Fitting a minibinder to a bacterial hydrolase

The chemical problem at this site on a bacterial alpha/beta hydrolase was to satisfy unlike surfaces at once: a strand edge offering backbone hydrogen bonds, a greasy patch beside it, and a rim bearing charges. All structures were modeled, so every effect on binding described here is a prediction, not a measurement.

The target sequence was: MEVIRWKTLVIYIHGKGGNIEETNHYQSIFRESDVIGFDYKSQTPWEAEIEFPILYDRCAKSYDSVILIANSIGAYFAMLSLTEKNISQALFISPIVDMEKLIMDMMKWLNIYRR

The starting 75-residue binder, the first lead, was: NAVFTEEQLEKIKETIRSILENFPEFLSLFNGPILFQIEIDDQPVIILVEKDEDGGFRFFALDENGEPEEIDLDQ

Predicted complex (target, then binder):
Amino acid sequence: MEVIRWKTLVIYIHGKGGNIEETNHYQSIFRESDVIGFDYKSQTPWEAEIEFPILYDRCAKSYDSVILIANSIGAYFAMLSLTEKNISQALFISPIVDMEKLIMDMMKWLNIYRR
Amino acid sequence: NAVFTEEQLEKIKETIRSILENFPEFLSLFNGPILFQIEIDDQPVIILVEKDEDGGFRFFALDENGEPEEIDLDQ
Repeated sequence: MEVIRWKTLVIYIHGKGGNIEETNHYQSIFRESDVIGFDYKSQTPWEAEIEFPILYDRCAKSYDSVILIANSIGAYFAMLSLTEKNISQALFISPIVDMEKLIMDMMKWLNIYRR
Repeated sequence: NAVFTEEQLEKIKETIRSILENFPEFLSLFNGPILFQIEIDDQPVIILVEKDEDGGFRFFALDENGEPEEIDLDQ
């Protein structure tokens, strides 16, 4: 009996200040899957809503399933932009889940520094 | 045997509520398991989100030892 081979892609999405080289760490963990990092330029959620679906479609074209691993702001962008994409499992590491609250908390902290 | 203190459970619930509030479309459309690694009291905690057969969600918190505790947001 011949079994159709399922081809799984692992997509890694780095956080702020990260880069695609971090993908190498996940390749050693997922030795039986292809691991591809998003080399994205987005710095805002509205940029990511355009860029991330394009990157996903380019990467996932030849695969049967996708596992998503995303860090920090990359997780935030992914959850906003990839809602209608076929992703079988997701791991979000230290995700930013409330950007408005984060910004407001940072502004309060800066206001405490009286210059 | 309680894995998390009551204070830790409330922080976990607050995080889950924030996820639900900020990403309703992603969660609504996603059909597989989702893992979130967060920090509670400087310790990593893994939140597992699973969708049940009726489209509702079940939430679990796991510590570093992998012991799951189901989280009831309505408590």

The binder laid its first strand along target Ala90 to Ser94, while its first two helices and adjoining loops covered target Met79, Thr83 and Val97.

The first candidate had leucine in place of Phe26, proline in place of Leu29, glutamate in place of Gln37 and aspartate in place of Glu64. Put simply, it was predicted to stick far less tightly. Leu26 kept target Met79 but lost Thr83 and Phe92, and proline may have strained the binder's second helix. Glu37 preserved the strand's backbone bonds, and position 64 made no steady contact.

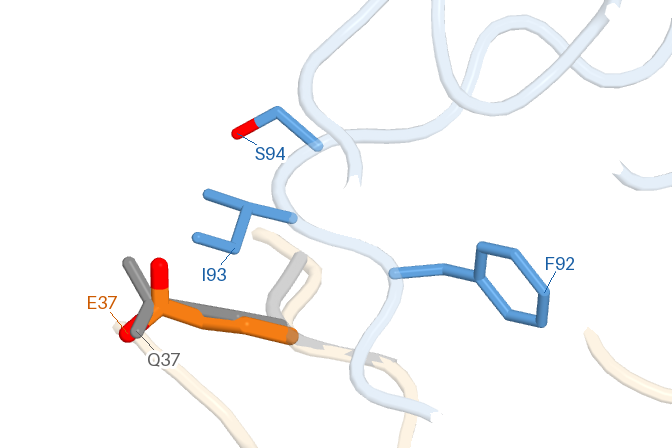
Glutamate in place of Gln37 near target Phe92, Ile93 and Ser94, with the old side chain gray, the new one orange and target residues blue. Dashes in these pictures mark polar contacts in a single prediction; a bond that most other predictions lack is treated as absent in the text.

Next came methionine in place of Leu35 and leucine in place of Phe36, and predicted binding worsened sharply. No reliable pose emerged. Leu35 had rested on target Leu91 and Phe36 on Met79 and Phe92, so the strand probably needed side-chain fit as well as backbone pairing.

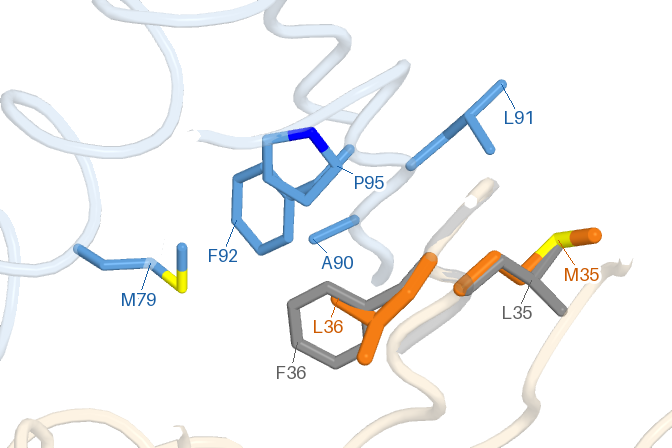
Methionine at 35 and leucine at 36, laid onto the earlier pose, near target Met79, Leu91 and Phe92.

With tyrosine in place of Asn22 and methionine in place of Leu29, engagement likely faded. Met29 still touched target Thr83. Tyr22 traded asparagine's hydrogen bond to the target's Val97 backbone for one to Asp98, perhaps a poor exchange.

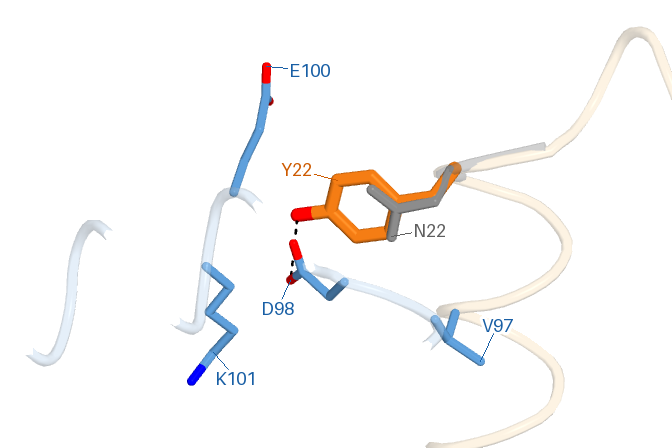
Tyrosine in place of Asn22 near target Val97 and Asp98.

A candidate with isoleucine in place of Phe23 and leucine in place of Phe26 was expected to bind far more weakly than the current lead. Its placement was uncertain. Phe23 had spanned target Tyr76, Met79, Leu80 and Val97, and smaller aliphatic groups presumably could not replace the paired rings.

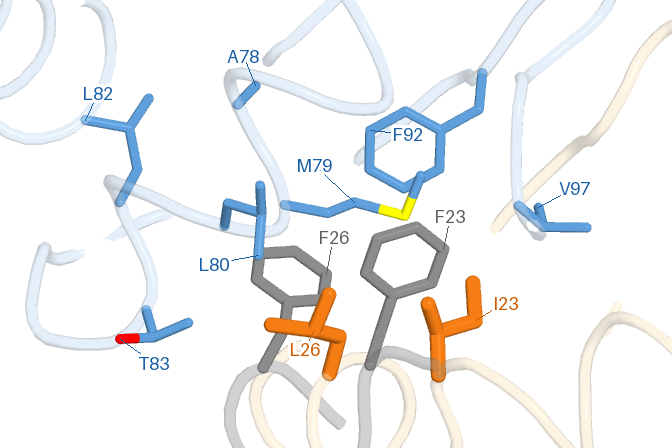
Isoleucine at 23 and leucine at 26 near target Met79, Leu80 and Phe92.

Phenylalanine in place of Leu35 and asparagine in place of Phe36 raised a flag for a large predicted affinity loss. This candidate also lacked a dependable pose. An amide seemed ill suited to covering target Met79 and Phe92, though the bulkier residue 35 may have contributed.

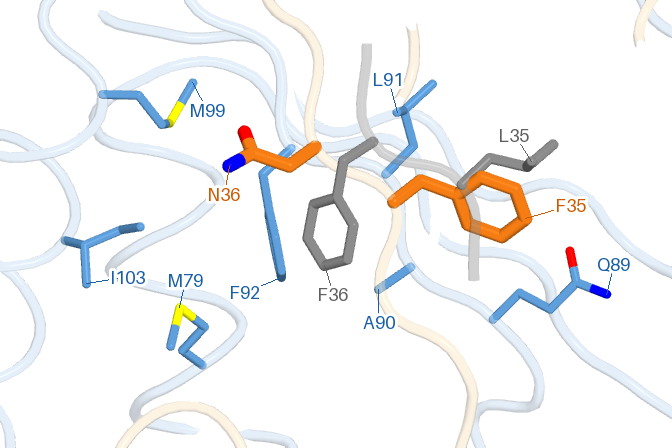
Phenylalanine at 35 and asparagine at 36 near target Met79, Leu91 and Phe92.

Arginine in place of Ser18, valine in place of Phe30 and histidines in place of Phe23 and Phe36 made for a much worse binder in the model. It found no convincing position. Histidine's more polar ring may have matched target Met79 poorly, but no replacement could be blamed alone.

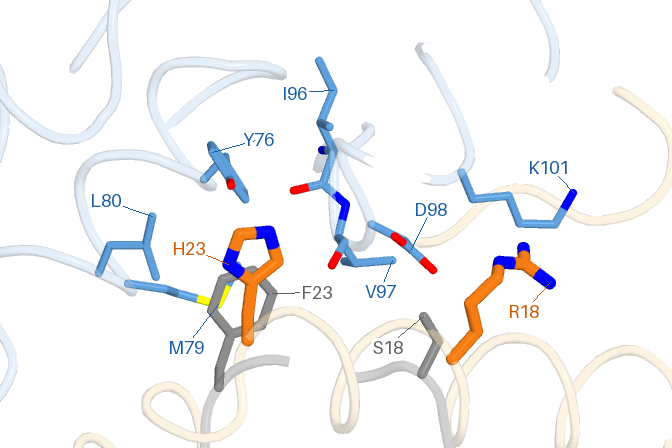
Histidine at 23 and arginine at 18, laid onto the earlier pose, near target Met79, Val97 and Asp98.

Lysine in place of Asn31 left the binder predicted to stick about as before. Neither loop residue steadily touched the target, and the starting design remained the lead.

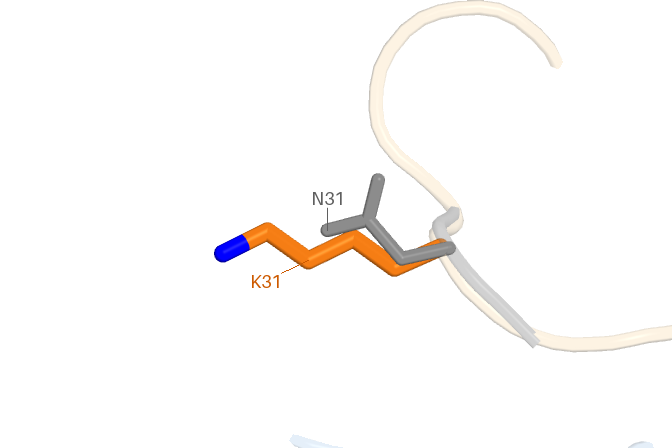
Lysine in place of Asn31, with no target residue close enough to draw.

Then came leucine in place of Phe30, alanine in place of Pro33, phenylalanine in place of Ile34 and valine in place of Ile38, and computed binding held. Leu30 lost contact, Ala33 lost the backbone bond to target Ala90, and Phe34 moved from target Phe92 to Gln89 and Ala90. Val38 kept target Pro95. Binder Phe26 newly reached target Ile87, possibly compensating. The lead stayed.

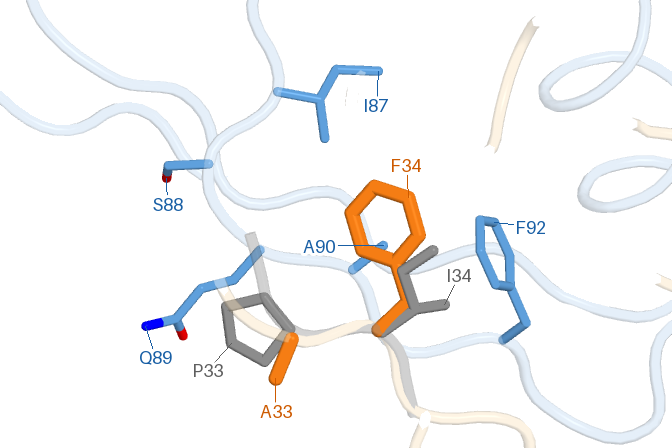
Alanine at 33 and phenylalanine at 34 near target Gln89, Ala90 and Phe92.

With valine in place of Phe23, arginine in place of Glu25, tryptophan in place of Phe26 and phenylalanine in place of Leu29, engagement likely fell steeply. Val23 retained only target Met79, and Arg25 merely grazed Thr83. Trp26 and Phe29 broadened their contacts, apparently not enough to offset the missing ring at 23.

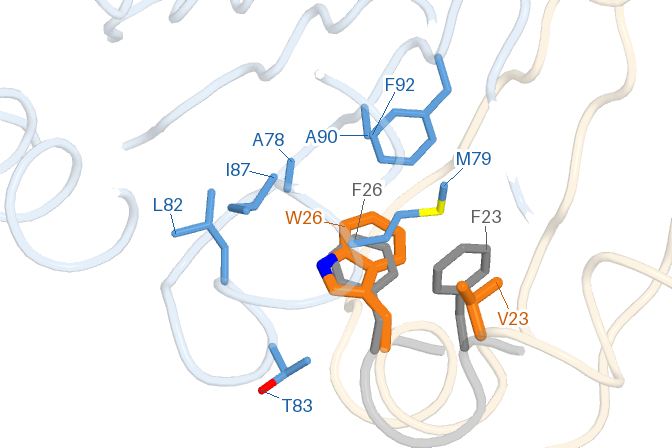
Tryptophan at 26 and valine at 23 near target Met79, Ile87 and Phe92.

Valine in place of Phe30, by itself, was expected to give stronger binding, and this candidate became the current lead. Val30 kept target Ile87 but gave up Gln89 and Ala90. Binder Phe26 shifted from target Thr83 to Leu68 and Ile87, suggesting that the smaller neighbor let its ring settle among hydrophobic residues.

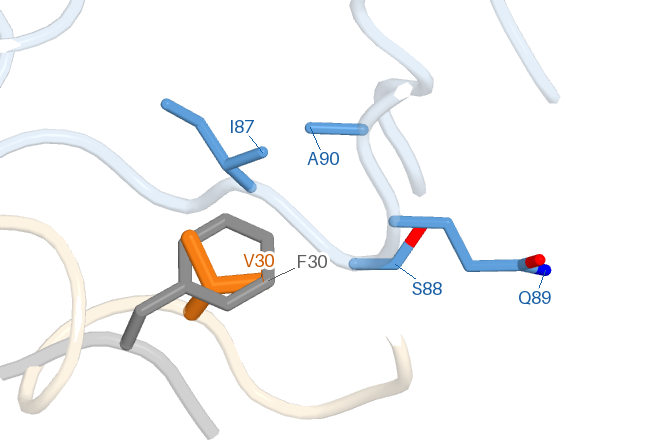
Valine in place of Phe30 near target Ile87, Gln89 and Ala90.

Isoleucine in place of Thr15 and glutamine in place of Asn31 registered as probably neutral for affinity, and were not kept. Position 15 still only brushed target Val97. Gln31 lost the hydrogen bond asparagine had now formed to target Asn86, but retained the backbone bond to Ile87.

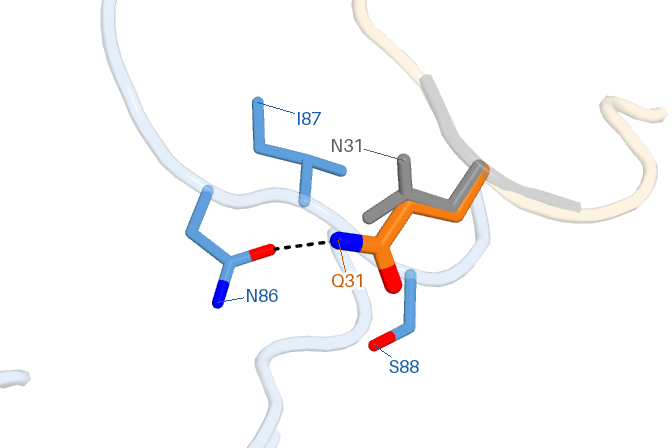
Glutamine in place of Asn31 near target Asn86 and Ile87.

Methionine in place of Asn22, aspartate in place of Leu29, isoleucine in place of Val30 and asparagine in place of Gly32 made for a far worse predicted binder. The pose shifted. Ile30 and Asn32 stayed in contact, but Met22 lost the bond to target Val97, and Asp29 scarcely reached Thr83 and Glu84, whose charge may have repelled it.

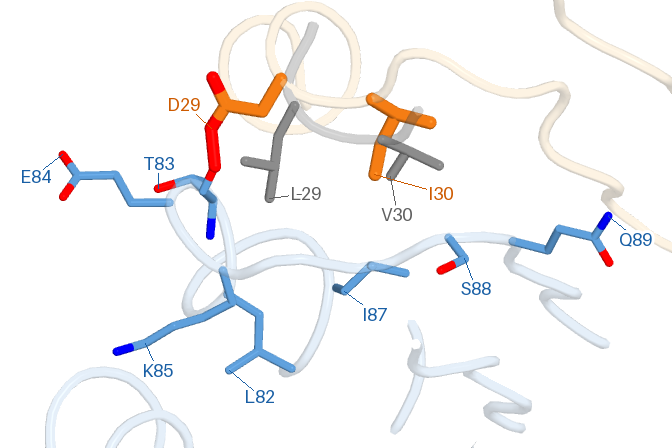
Aspartate at 29 and isoleucine at 30 near target Thr83, Glu84 and Ile87.

Glutamine in place of both Glu14 and Phe26, glutamate in place of Asn22 and serine in place of Leu29 left the binder predicted to stick much less tightly. The pose moved again. Ser29 bonded to the target's Thr83 backbone, but Glu22 lost Val97, and Gln26 lost Leu68, Ile87 and Phe92, plausibly too polar for them.

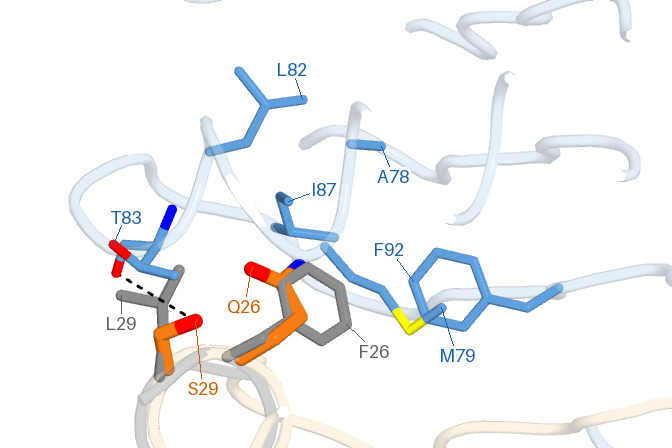
Glutamine at 26 and serine at 29 near target Met79, Thr83 and Phe92, with the old binder laid onto the new pose.

The next candidate had aspartate in place of Glu14, tryptophans in place of Phe26 and Leu29, and phenylalanine in place of Ile34; modeled binding worsened greatly. Trp29 gained a bond to the target's Lys85 backbone, but Trp26 lost Leu68 and Ile87, and Phe34 lost Phe92. Binder Val30 and Asn31 also left target Ile87, suggesting crowding.

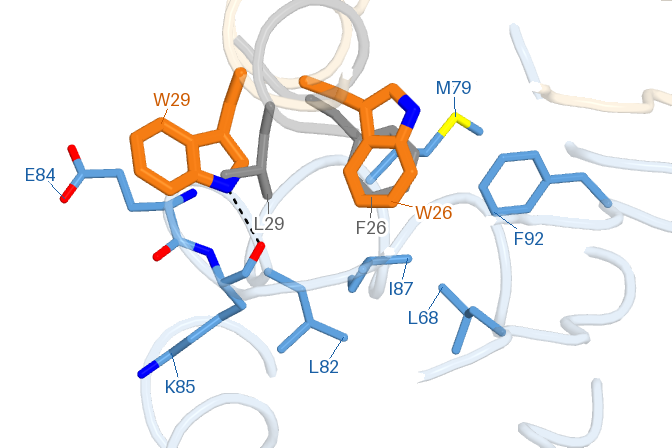
Tryptophans at 26 and 29 near target Met79, Lys85 and Phe92.

With lysines in place of Glu21 and Leu29, engagement likely intensified, giving a new lead. Lys29 kept leucine's contacts with target Thr83, Glu84 and Lys85, while Lys21 just brushed target Glu100. Positive charge near these glutamates may have helped, as may a new hydrogen bond from binder Ser18 to target Asp98.

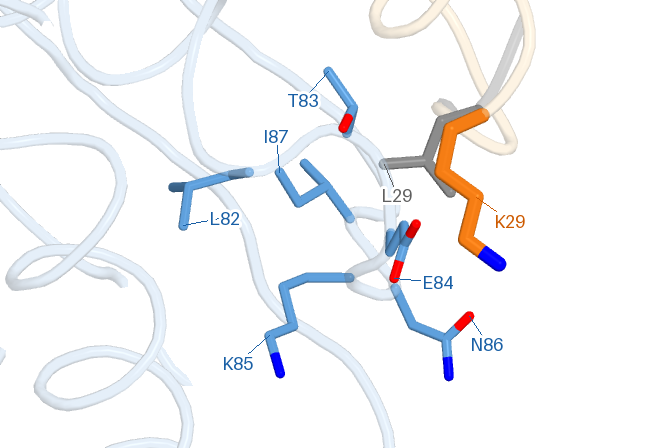
Lysine in place of Leu29 near target Thr83, Glu84 and Lys85.

Aspartate in place of Glu25 was expected to bind on par with the current lead, which stayed. The shorter acid kept both the charge and the contact with target Thr83.

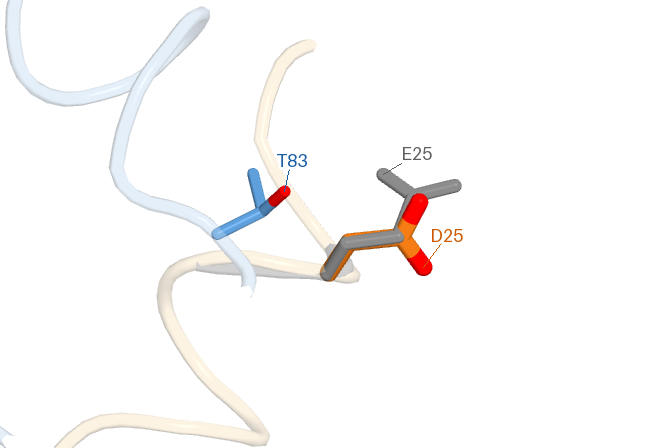
Aspartate in place of Glu25 near target Thr83.

Valine in place of Phe26 signaled a large predicted affinity loss. It retained target Met79 but lost Leu68, Ile87 and Phe92. As a lone replacement, it was the clearest evidence that this pocket needed more than a small hydrophobic group.

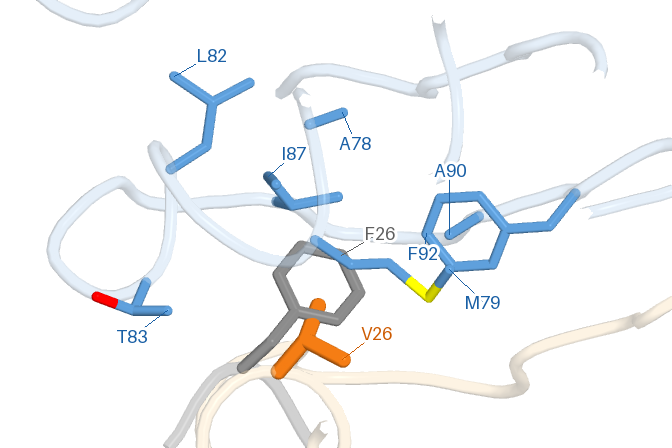
Valine in place of Phe26 near target Met79, Ile87 and Phe92.

Leucine in place of Ile19, lysine in place of Glu25, isoleucine in place of Gln37 and threonine in place of Ile46 made for a better predicted binder, which took the lead. Leu19 added target Met79 to its Val97 contact, and Ile37 added Leu91 while preserving its backbone bonds. Lys25 stayed on target Thr83 and removed an acid from near Glu84; Thr46 lay outside the interface. The credit could not be divided.

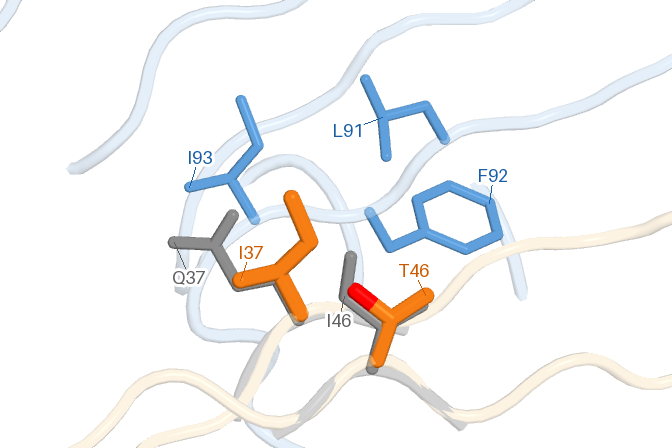
Isoleucine at 37 and threonine at 46 near target Leu91, Phe92 and Ile93.

That candidate was the best overall, with a confidently modeled interface and far stronger predicted binding than the start. It carried Leu19, Lys21, Lys25, Lys29, Val30, Ile37 and Thr46.

Its sequence was: NAVFTEEQLEKIKETIRSLLKNFPKFLSKVNGPILFIIEIDDQPVTILVEKDEDGGFRFFALDENGEPEEIDLDQ

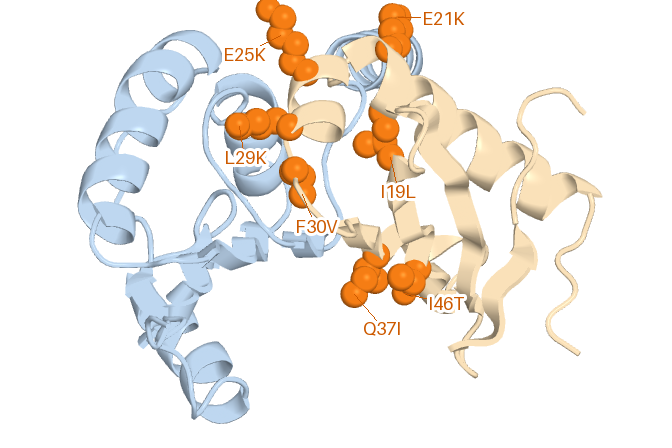
The final complex, with the target pale blue, the binder pale orange and side chains that differ from the start as orange spheres.

For this target, the predictions favored a binder strand paired with target Ala90, Phe92 and Ser94, with hydrophobic side chains at binder 35 and 37 over target Leu91. They favored phenylalanines at binder 23, 26 and 36 around target Met79, with the firmest evidence at 26, and a compact valine at 30 against target Ile87. At the rim, they favored binder Asn22 bonded to the target's Val97 backbone and, more tentatively, lysines at binder 21, 25 and 29 near the target's glutamates. They disfavored shrinking the central rings or making them polar and, though only in combined replacements, tryptophan at binder 26 or proline or aspartate at 29.